# A nanobody against a LuxR-type helix-turn-helix protein

The starting design is a 116-residue nanobody that sits against a helix and an adjoining loop of its target, an HTH luxR-type domain-containing protein from Pantoea.

Target sequence: MELKNRHGQKVSLTTDEISLTWFFMTGMEMNKIADWMALPVHAAYYIKQRLMKKLGVKNNSEFIIWFINYRETSENEKAAQSIPERRVGIIK

Starting nanobody: QVQLQESGGGLVQAGGSLRLSCAASGNINEDIPVGWYRQAPGKEREFVAGIRDDDPLYADSVKGRFTISRDNAKNTVYLQMNSLKPEDTAVYYCAAVDESTSKSYWGQGTQVTVSS

Predicted structure:
Amino acid sequence: MELKNRHGQKVSLTTDEISLTWFFMTGMEMNKIADWMALPVHAAYYIKQRLMKKLGVKNNSEFIIWFINYRETSENEKAAQSIPERRVGIIK
Amino acid sequence: QVQLQESGGGLVQAGGSLRLSCAASGNINEDIPVGWYRQAPGKEREFVAGIRDDDPLYADSVKGRFTISRDNAKNTVYLQMNSLKPEDTAVYYCAAVDESTSKSYWGQGTQVTVSS
């Protein structure tokens, strides 16, 4: 899956990296994330480390902020595809 | 097909040191993450330390006391355990994961007993 990292660069996430992102953002602890992914926990930590490097984030807080911005951008792009021109410009 | 064999466990007094080895038979390269786990009687298995390439990872409970390393020529991962405490008493397991297949490989375990 292609998306934009913190620096606006296009990066490609694997299925495991995507799954880990969504589990992490629900507040799930890494040992439980690993259980859901059927992996030993050290493997989940290394997947997260590689993922965070791709995203250009250094810690959990930056990872969470990136995710919030990613969700907003994705939602705005879907809304822009669906919303008539007058609705976006006039109502606000 | 990877087989892992732990060795180096035993009985040691508190404050002592042990070095565990995880020898792999088969194709383990430095890109394959290897981890050490431990399980005390009546407790869940817990993560201790991991290594991928030369990038180690430690559980908070062992930071500064345990050191993980690898010797690629011997296809072996080591866990140097210093300043051992009675709460470090457990069966220690190593595990490897082939990320291309998502298959996990576990050793049989080695007993570490730390007496007070």

Numbering runs sequentially along each chain rather than by an antibody scheme. Every structure and binding effect here comes from prediction, not from laboratory measurement.

The nanobody's CDR1 and framework residues Y37 and F47 surround target H42. CDR2 lies along target Y45, Y46 and Q49, while CDR3 and framework W106 cover target P40. Each round mutates the parent, meaning the best design so far, and mutation positions always refer to the nanobody.

## CDR2 and CDR3 along the helix

Is I to W at position 51, with E to W at position 99, harmful or helpful? Harmful, the prediction says, and no reliable pose emerges. In the parent, the I51 backbone hydrogen-bonds to target Y46, and E99 forms a salt bridge with target R50. Tryptophan cannot supply that charge, though added bulk at either site could also be responsible.

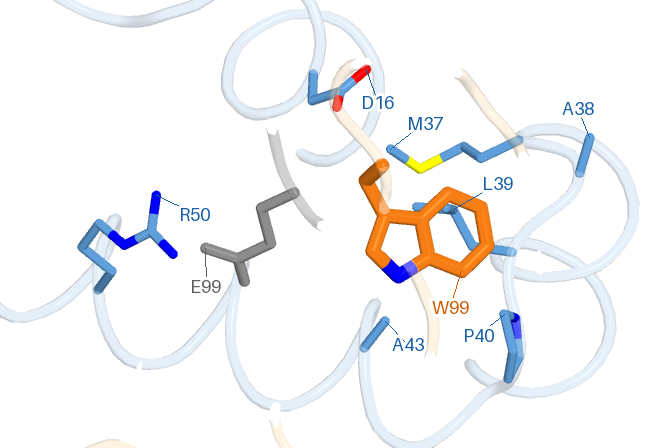
E to W at position 99, overlaid on the parent's pose near target A43 and R50, with the old side chain gray, the new one orange and target residues blue. Throughout, dashed lines are the polar contacts of just the one model drawn; the text goes by what most predictions agree on, which may be fewer bonds.

Is the variant with G to K at position 50 and R to L at position 52 predicted to be the better binder? No, it is predicted worse, with no dependable placement. Both original residues hydrogen-bond to target Y46 through their backbones, and R52 also packs against it. Leucine would remove a positive charge near target R50, but lysine may not fit where glycine sits.

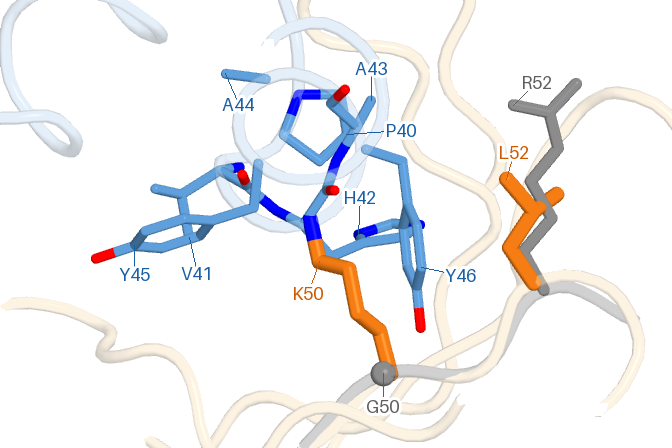
G to K at position 50 and R to L at position 52, overlaid on the parent's pose beside target H42, Y45 and Y46.

Are D to N at position 55 and V to Y at position 97 tolerated without loss of affinity? Yes, and predicted affinity even improves greatly. Neutral N55 keeps aspartate's hydrogen bonds to target Y46 and Q49 and adds packing on Y46. In CDR3, Y97 extends valine's contacts with target P40 and A43 to L39. Fuller coverage of these surfaces plausibly outweighs a new approach of nanobody E99 to like-charged target D16. This variant becomes the parent.

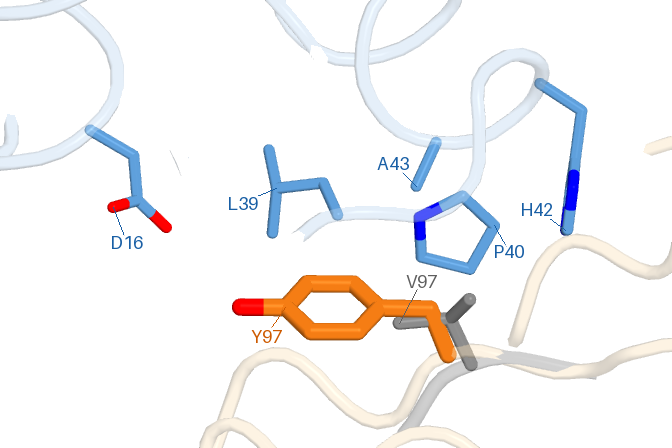
V to Y at position 97, beside target L39, P40 and A43.

## Around target H42 and P40

A quick check on P to I at position 33, with Y to Q at position 97: gain, loss or wash? A large predicted loss, leaving the pose uncertain. The parent's P33, in CDR1, rests against target H42 and Y46. Branched isoleucine may fit that spot poorly, while glutamine lacks the ring that covers target L39 and P40.

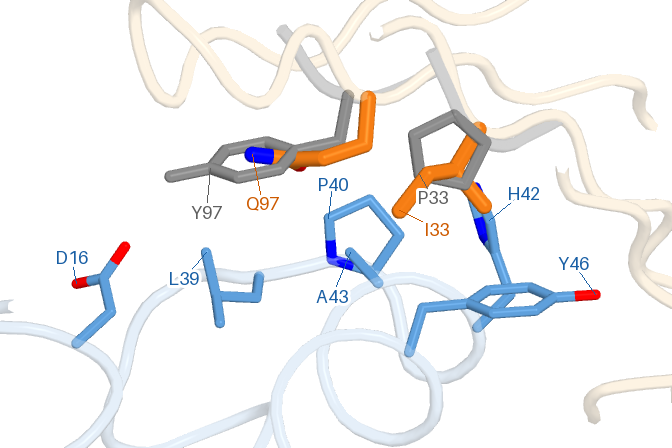
P to I at position 33 and Y to Q at position 97, overlaid on the parent's pose near target P40, H42 and Y46.

Is G to F at position 35, with A to V at position 95, a neutral change? No, it is predicted to be very detrimental, and no trustworthy complex forms. The parent's G35 backbone hydrogen-bonds to target H42, which A95 only grazes. Enlarging both may crowd the histidine.

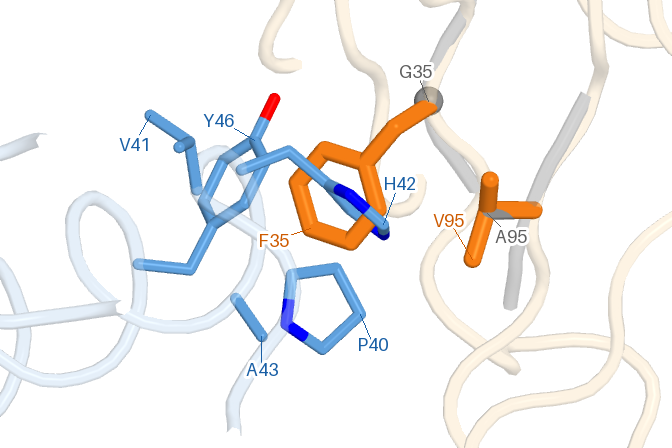
G to F at position 35 and A to V at position 95, overlaid on the parent's pose around target H42.

True or false: V to Y at position 34, with Y to V at position 97, strengthens binding. False; predicted binding weakens. Position 34 only brushes target H42 either way. Restoring valine at 97 gives up target L39, and nanobody P33 stops packing on target H42. With N55 still present, this hints that Y97 matters, though the mutation at 34 clouds the comparison.

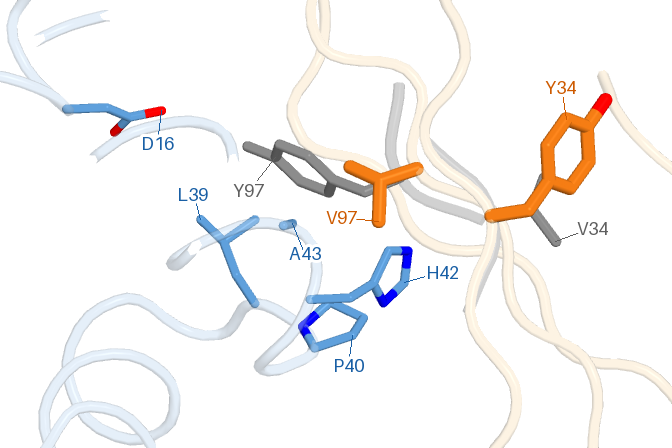
V to Y at position 34 and Y to V at position 97, near target L39, P40 and H42.

Is G to V at position 35, with Y to K at position 97, harmful or helpful? Very harmful, by prediction, with no convincing pose. Valine adds a branch where glycine bonds to target H42, and lysine replaces the ring on target L39, P40 and A43 with a flexible, charged chain. Either could upset the fit.

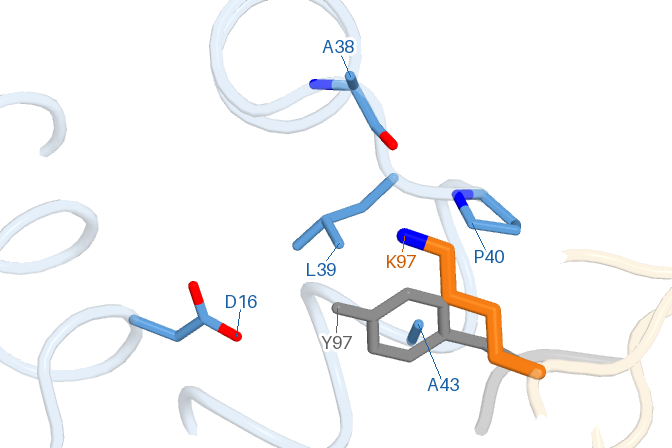
Y to K at position 97, overlaid on the parent's pose near target D16, L39 and P40.

## The loops flanking target Y46 and P40

Does P to I at position 33, with L to R at position 57, make the better predicted binder? No, a far worse one, which cannot be placed reliably. The parent's L57, in CDR2, packs on target Y45 and Y46, a surface that may suit leucine better than charged arginine. However, I33 has now appeared in two heavy losses and is also suspect.

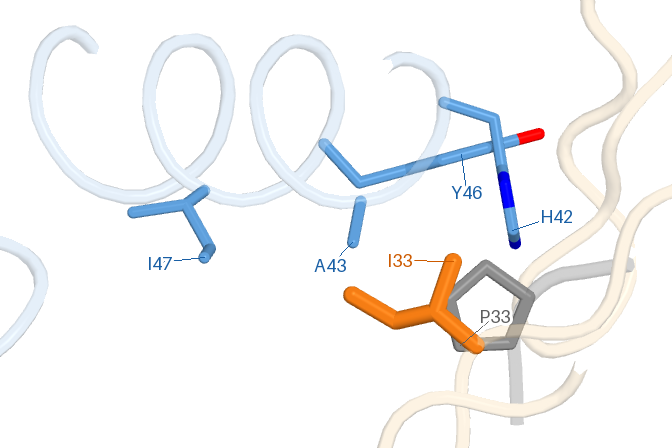
P to I at position 33, beside target H42 and Y46.

Are R to G at position 52 and S to L at position 104 tolerated? No, much of the predicted affinity is lost. G52 keeps the backbone bond to target Y46 but has no side chain to pack against it. L104, in CDR3, contacts target P40 just as serine does. The interface also loosens elsewhere: nanobody P33 comes off target H42, Y37 stops packing on target V41, and N55 loses its bond to target Q49.

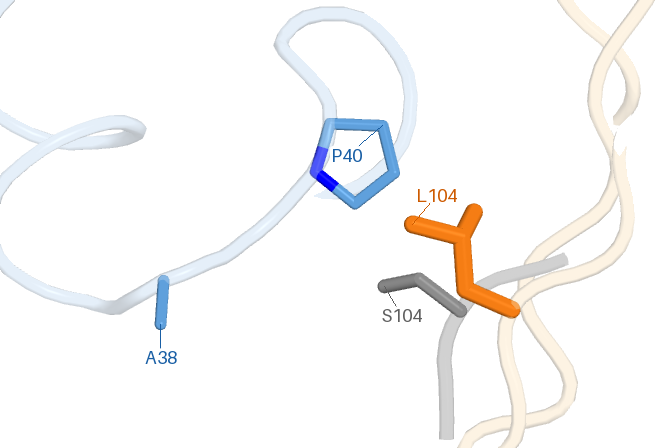
S to L at position 104, beside target A38 and P40.

What about V to H at position 34 and G to N at position 50: gain, loss or wash? A steep predicted loss, with the pose unresolved. The parent's V34 hardly meets the target, whereas G50 bonds to target Y46. As with lysine earlier, a side chain at 50 may obstruct that close approach, though neither is tested alone.

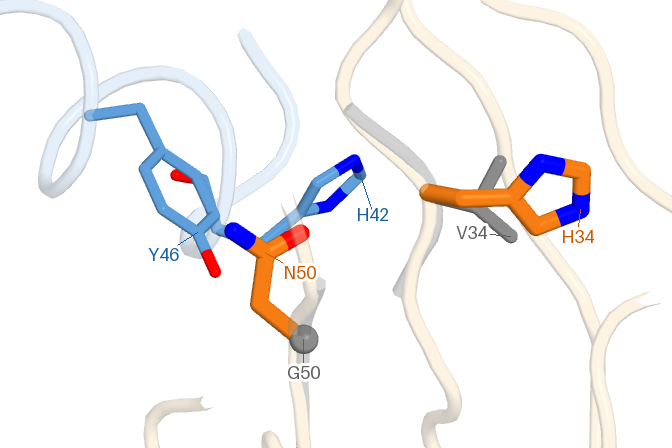
V to H at position 34 and G to N at position 50, overlaid on the parent's pose near target H42 and Y46.

Is G to P at position 35, with S to D at position 104, neutral for binding? No, the prediction is strongly detrimental and offers no firm pose. Proline restricts the backbone and removes its amide hydrogen where glycine bonds to target H42. Aspartate would put a charge against nonpolar target P40, where serine packs.

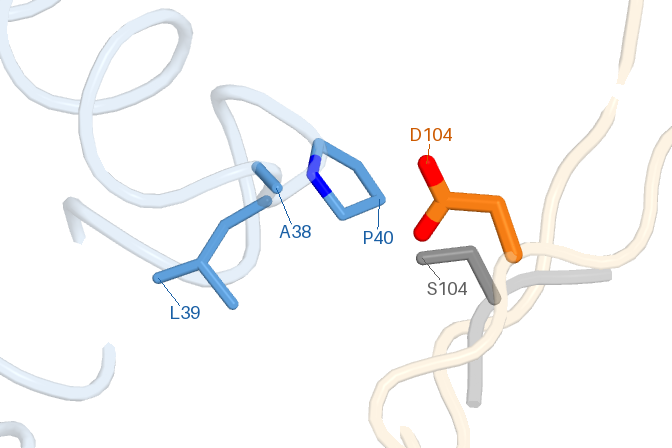
S to D at position 104, overlaid on the parent's pose beside target L39 and P40.

True or false: R to N at position 52, with L to F at position 57, strengthens binding. False; the modelled binding is weaker. N52 still packs on target Y46 but trades its backbone bond there for a bond to target Q49. F57 keeps target Y45 and exchanges Y46 for H42. Despite further new contacts, including a bond from nanobody E99 to target Y46, nanobody P33 and G35 lose their backbone bonds to target H42. The new contacts apparently do not make up for the old.

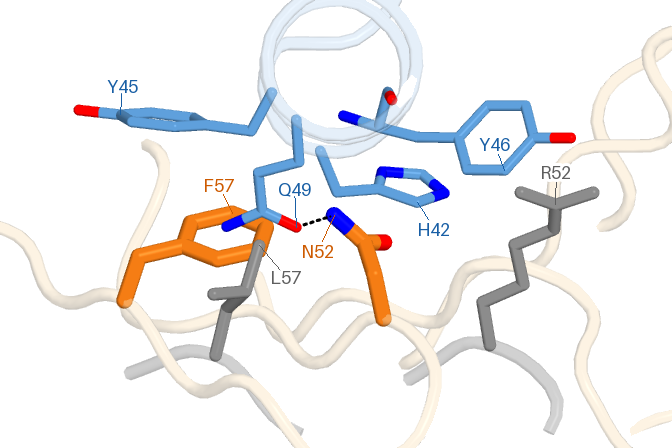
R to N at position 52 and L to F at position 57, beside target H42, Y45, Y46 and Q49.

## CDR3 and CDR1 from target L39 to H42

Is G to R at position 35, with Y to H at position 97, harmful or helpful? Severely harmful, the prediction suggests, with no credible pose. Histidine keeps a ring to offer target L39 and P40, while arginine brings a long, charged side chain to glycine's place beside target H42.

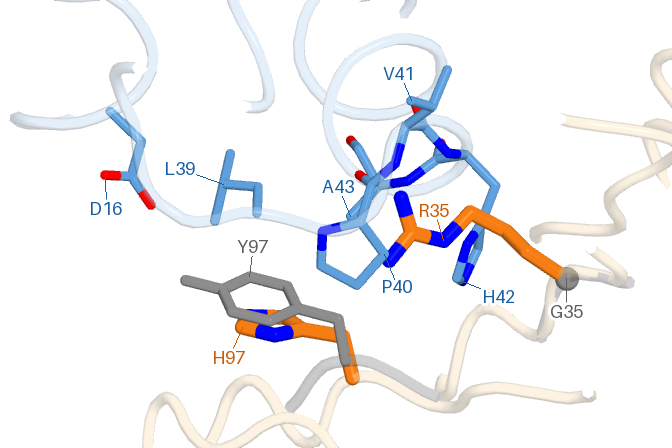
G to R at position 35 and Y to H at position 97, overlaid on the parent's pose near target P40 and H42.

Is the variant with A to G at position 95 and Y to H at position 97 predicted to bind better? No, it is predicted comparable, and the parent stays. Position 95 remains marginal to target H42, and H97 packs on target L39, P40 and A43 as tyrosine does. A smaller ring seems adequate, which points to R35 as the likelier problem in the previous round.

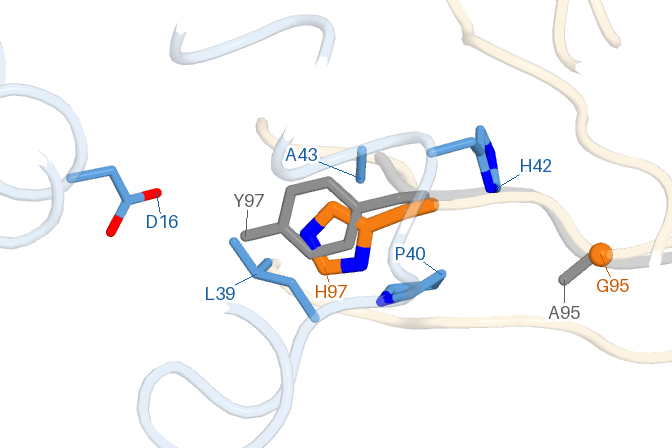
A to G at position 95 and Y to H at position 97, near target L39, P40, H42 and A43.

## CDR1 and CDR2 from target H42 to R50

Are P to S at position 33 and R to K at position 52 tolerated without loss of affinity? Yes, and predicted affinity improves. S33 keeps the backbone bond to target H42 and the packing on target Y46, and replaces proline's packing on H42 with a side-chain hydrogen bond. K52 preserves arginine's contacts with target Y46, although it lies near like-charged target R50. Nanobody G35 loses its bond to target H42. The serine hydroxyl is a plausible source of the gain, but its effect cannot be separated from lysine's. Both mutations pass into the new parent.

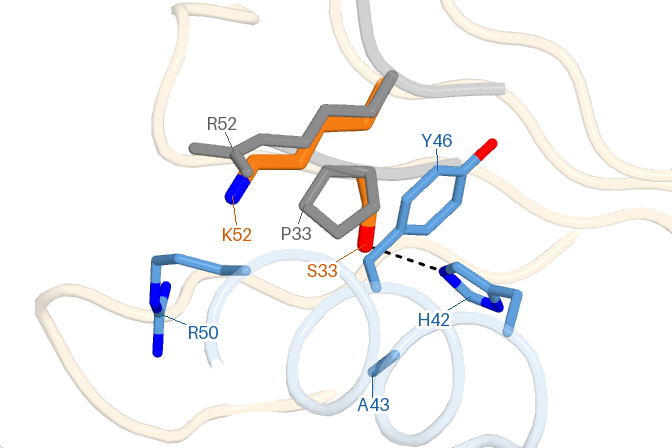
P to S at position 33 and R to K at position 52, beside target H42, Y46 and R50.

How does N to M at position 55, with L to Y at position 57, come out: gain, loss or wash? A large predicted loss. M55 gives up asparagine's hydrogen bonds and packing and only skims target Q49. Y57 keeps target Y45 but moves from Y46 to Q49. Although nanobody F47 gains packing on target Y45, nanobody S33, G50 and I51 lose their contacts with target Y46, suggesting that this side of the interface has slipped.

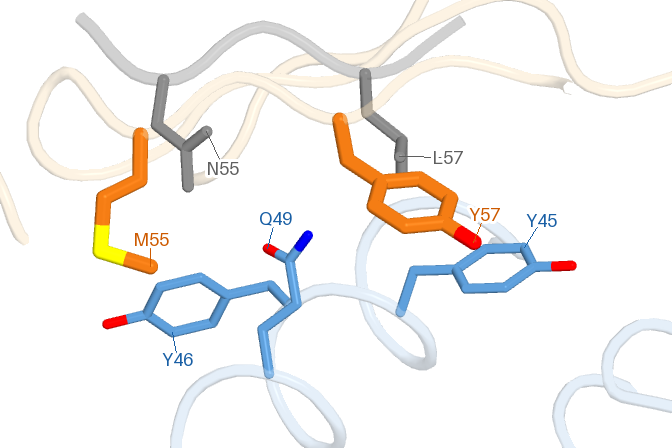
N to M at position 55 and L to Y at position 57, beside target Y45, Y46 and Q49.

## The whole interface

The best design carries S33, K52, N55 and Y97. It is predicted to bind far better than the starting nanobody, with moderate confidence in the modelled interface.

Final nanobody: QVQLQESGGGLVQAGGSLRLSCAASGNINEDISVGWYRQAPGKEREFVAGIKDDNPLYADSVKGRFTISRDNAKNTVYLQMNSLKPEDTAVYYCAAYDESTSKSYWGQGTQVTVSS

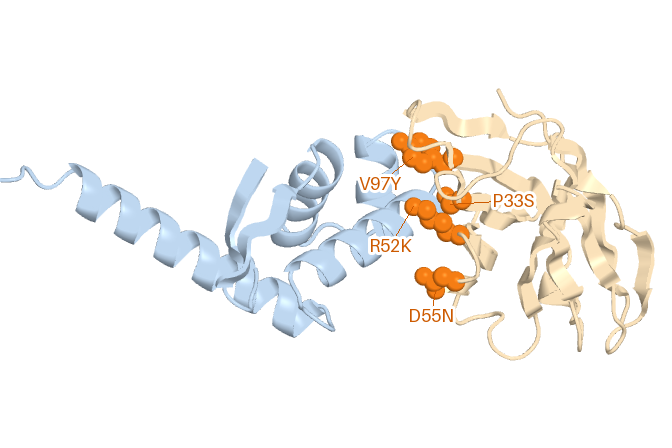
The final complex, with the target pale blue, the nanobody pale orange and the side chains changed from the start as orange spheres.

The predictions favor a binder that holds target H42 and Y46 while covering the loop at L39 and P40. Target H42 takes hydrogen bonds from a small polar residue at nanobody position 33 and from framework Y37, with F47 packed alongside. Target Y46 is held by the CDR2 backbone, a long side chain such as K or R at 52, and L57. N55 links it to target Q49. The target loop is best covered by a ring at 97, Y or apparently H, beside S104 and W106, and nanobody E99 pairs with target R50.

Because mutations come in pairs, the cautions are inferences. The predictions favor keeping glycine at 35 and 50, where every replacement accompanies a loss. They also argue against isoleucine at 33, a residue without a ring at 97, and CDR2 changes that give up contacts with target Y46.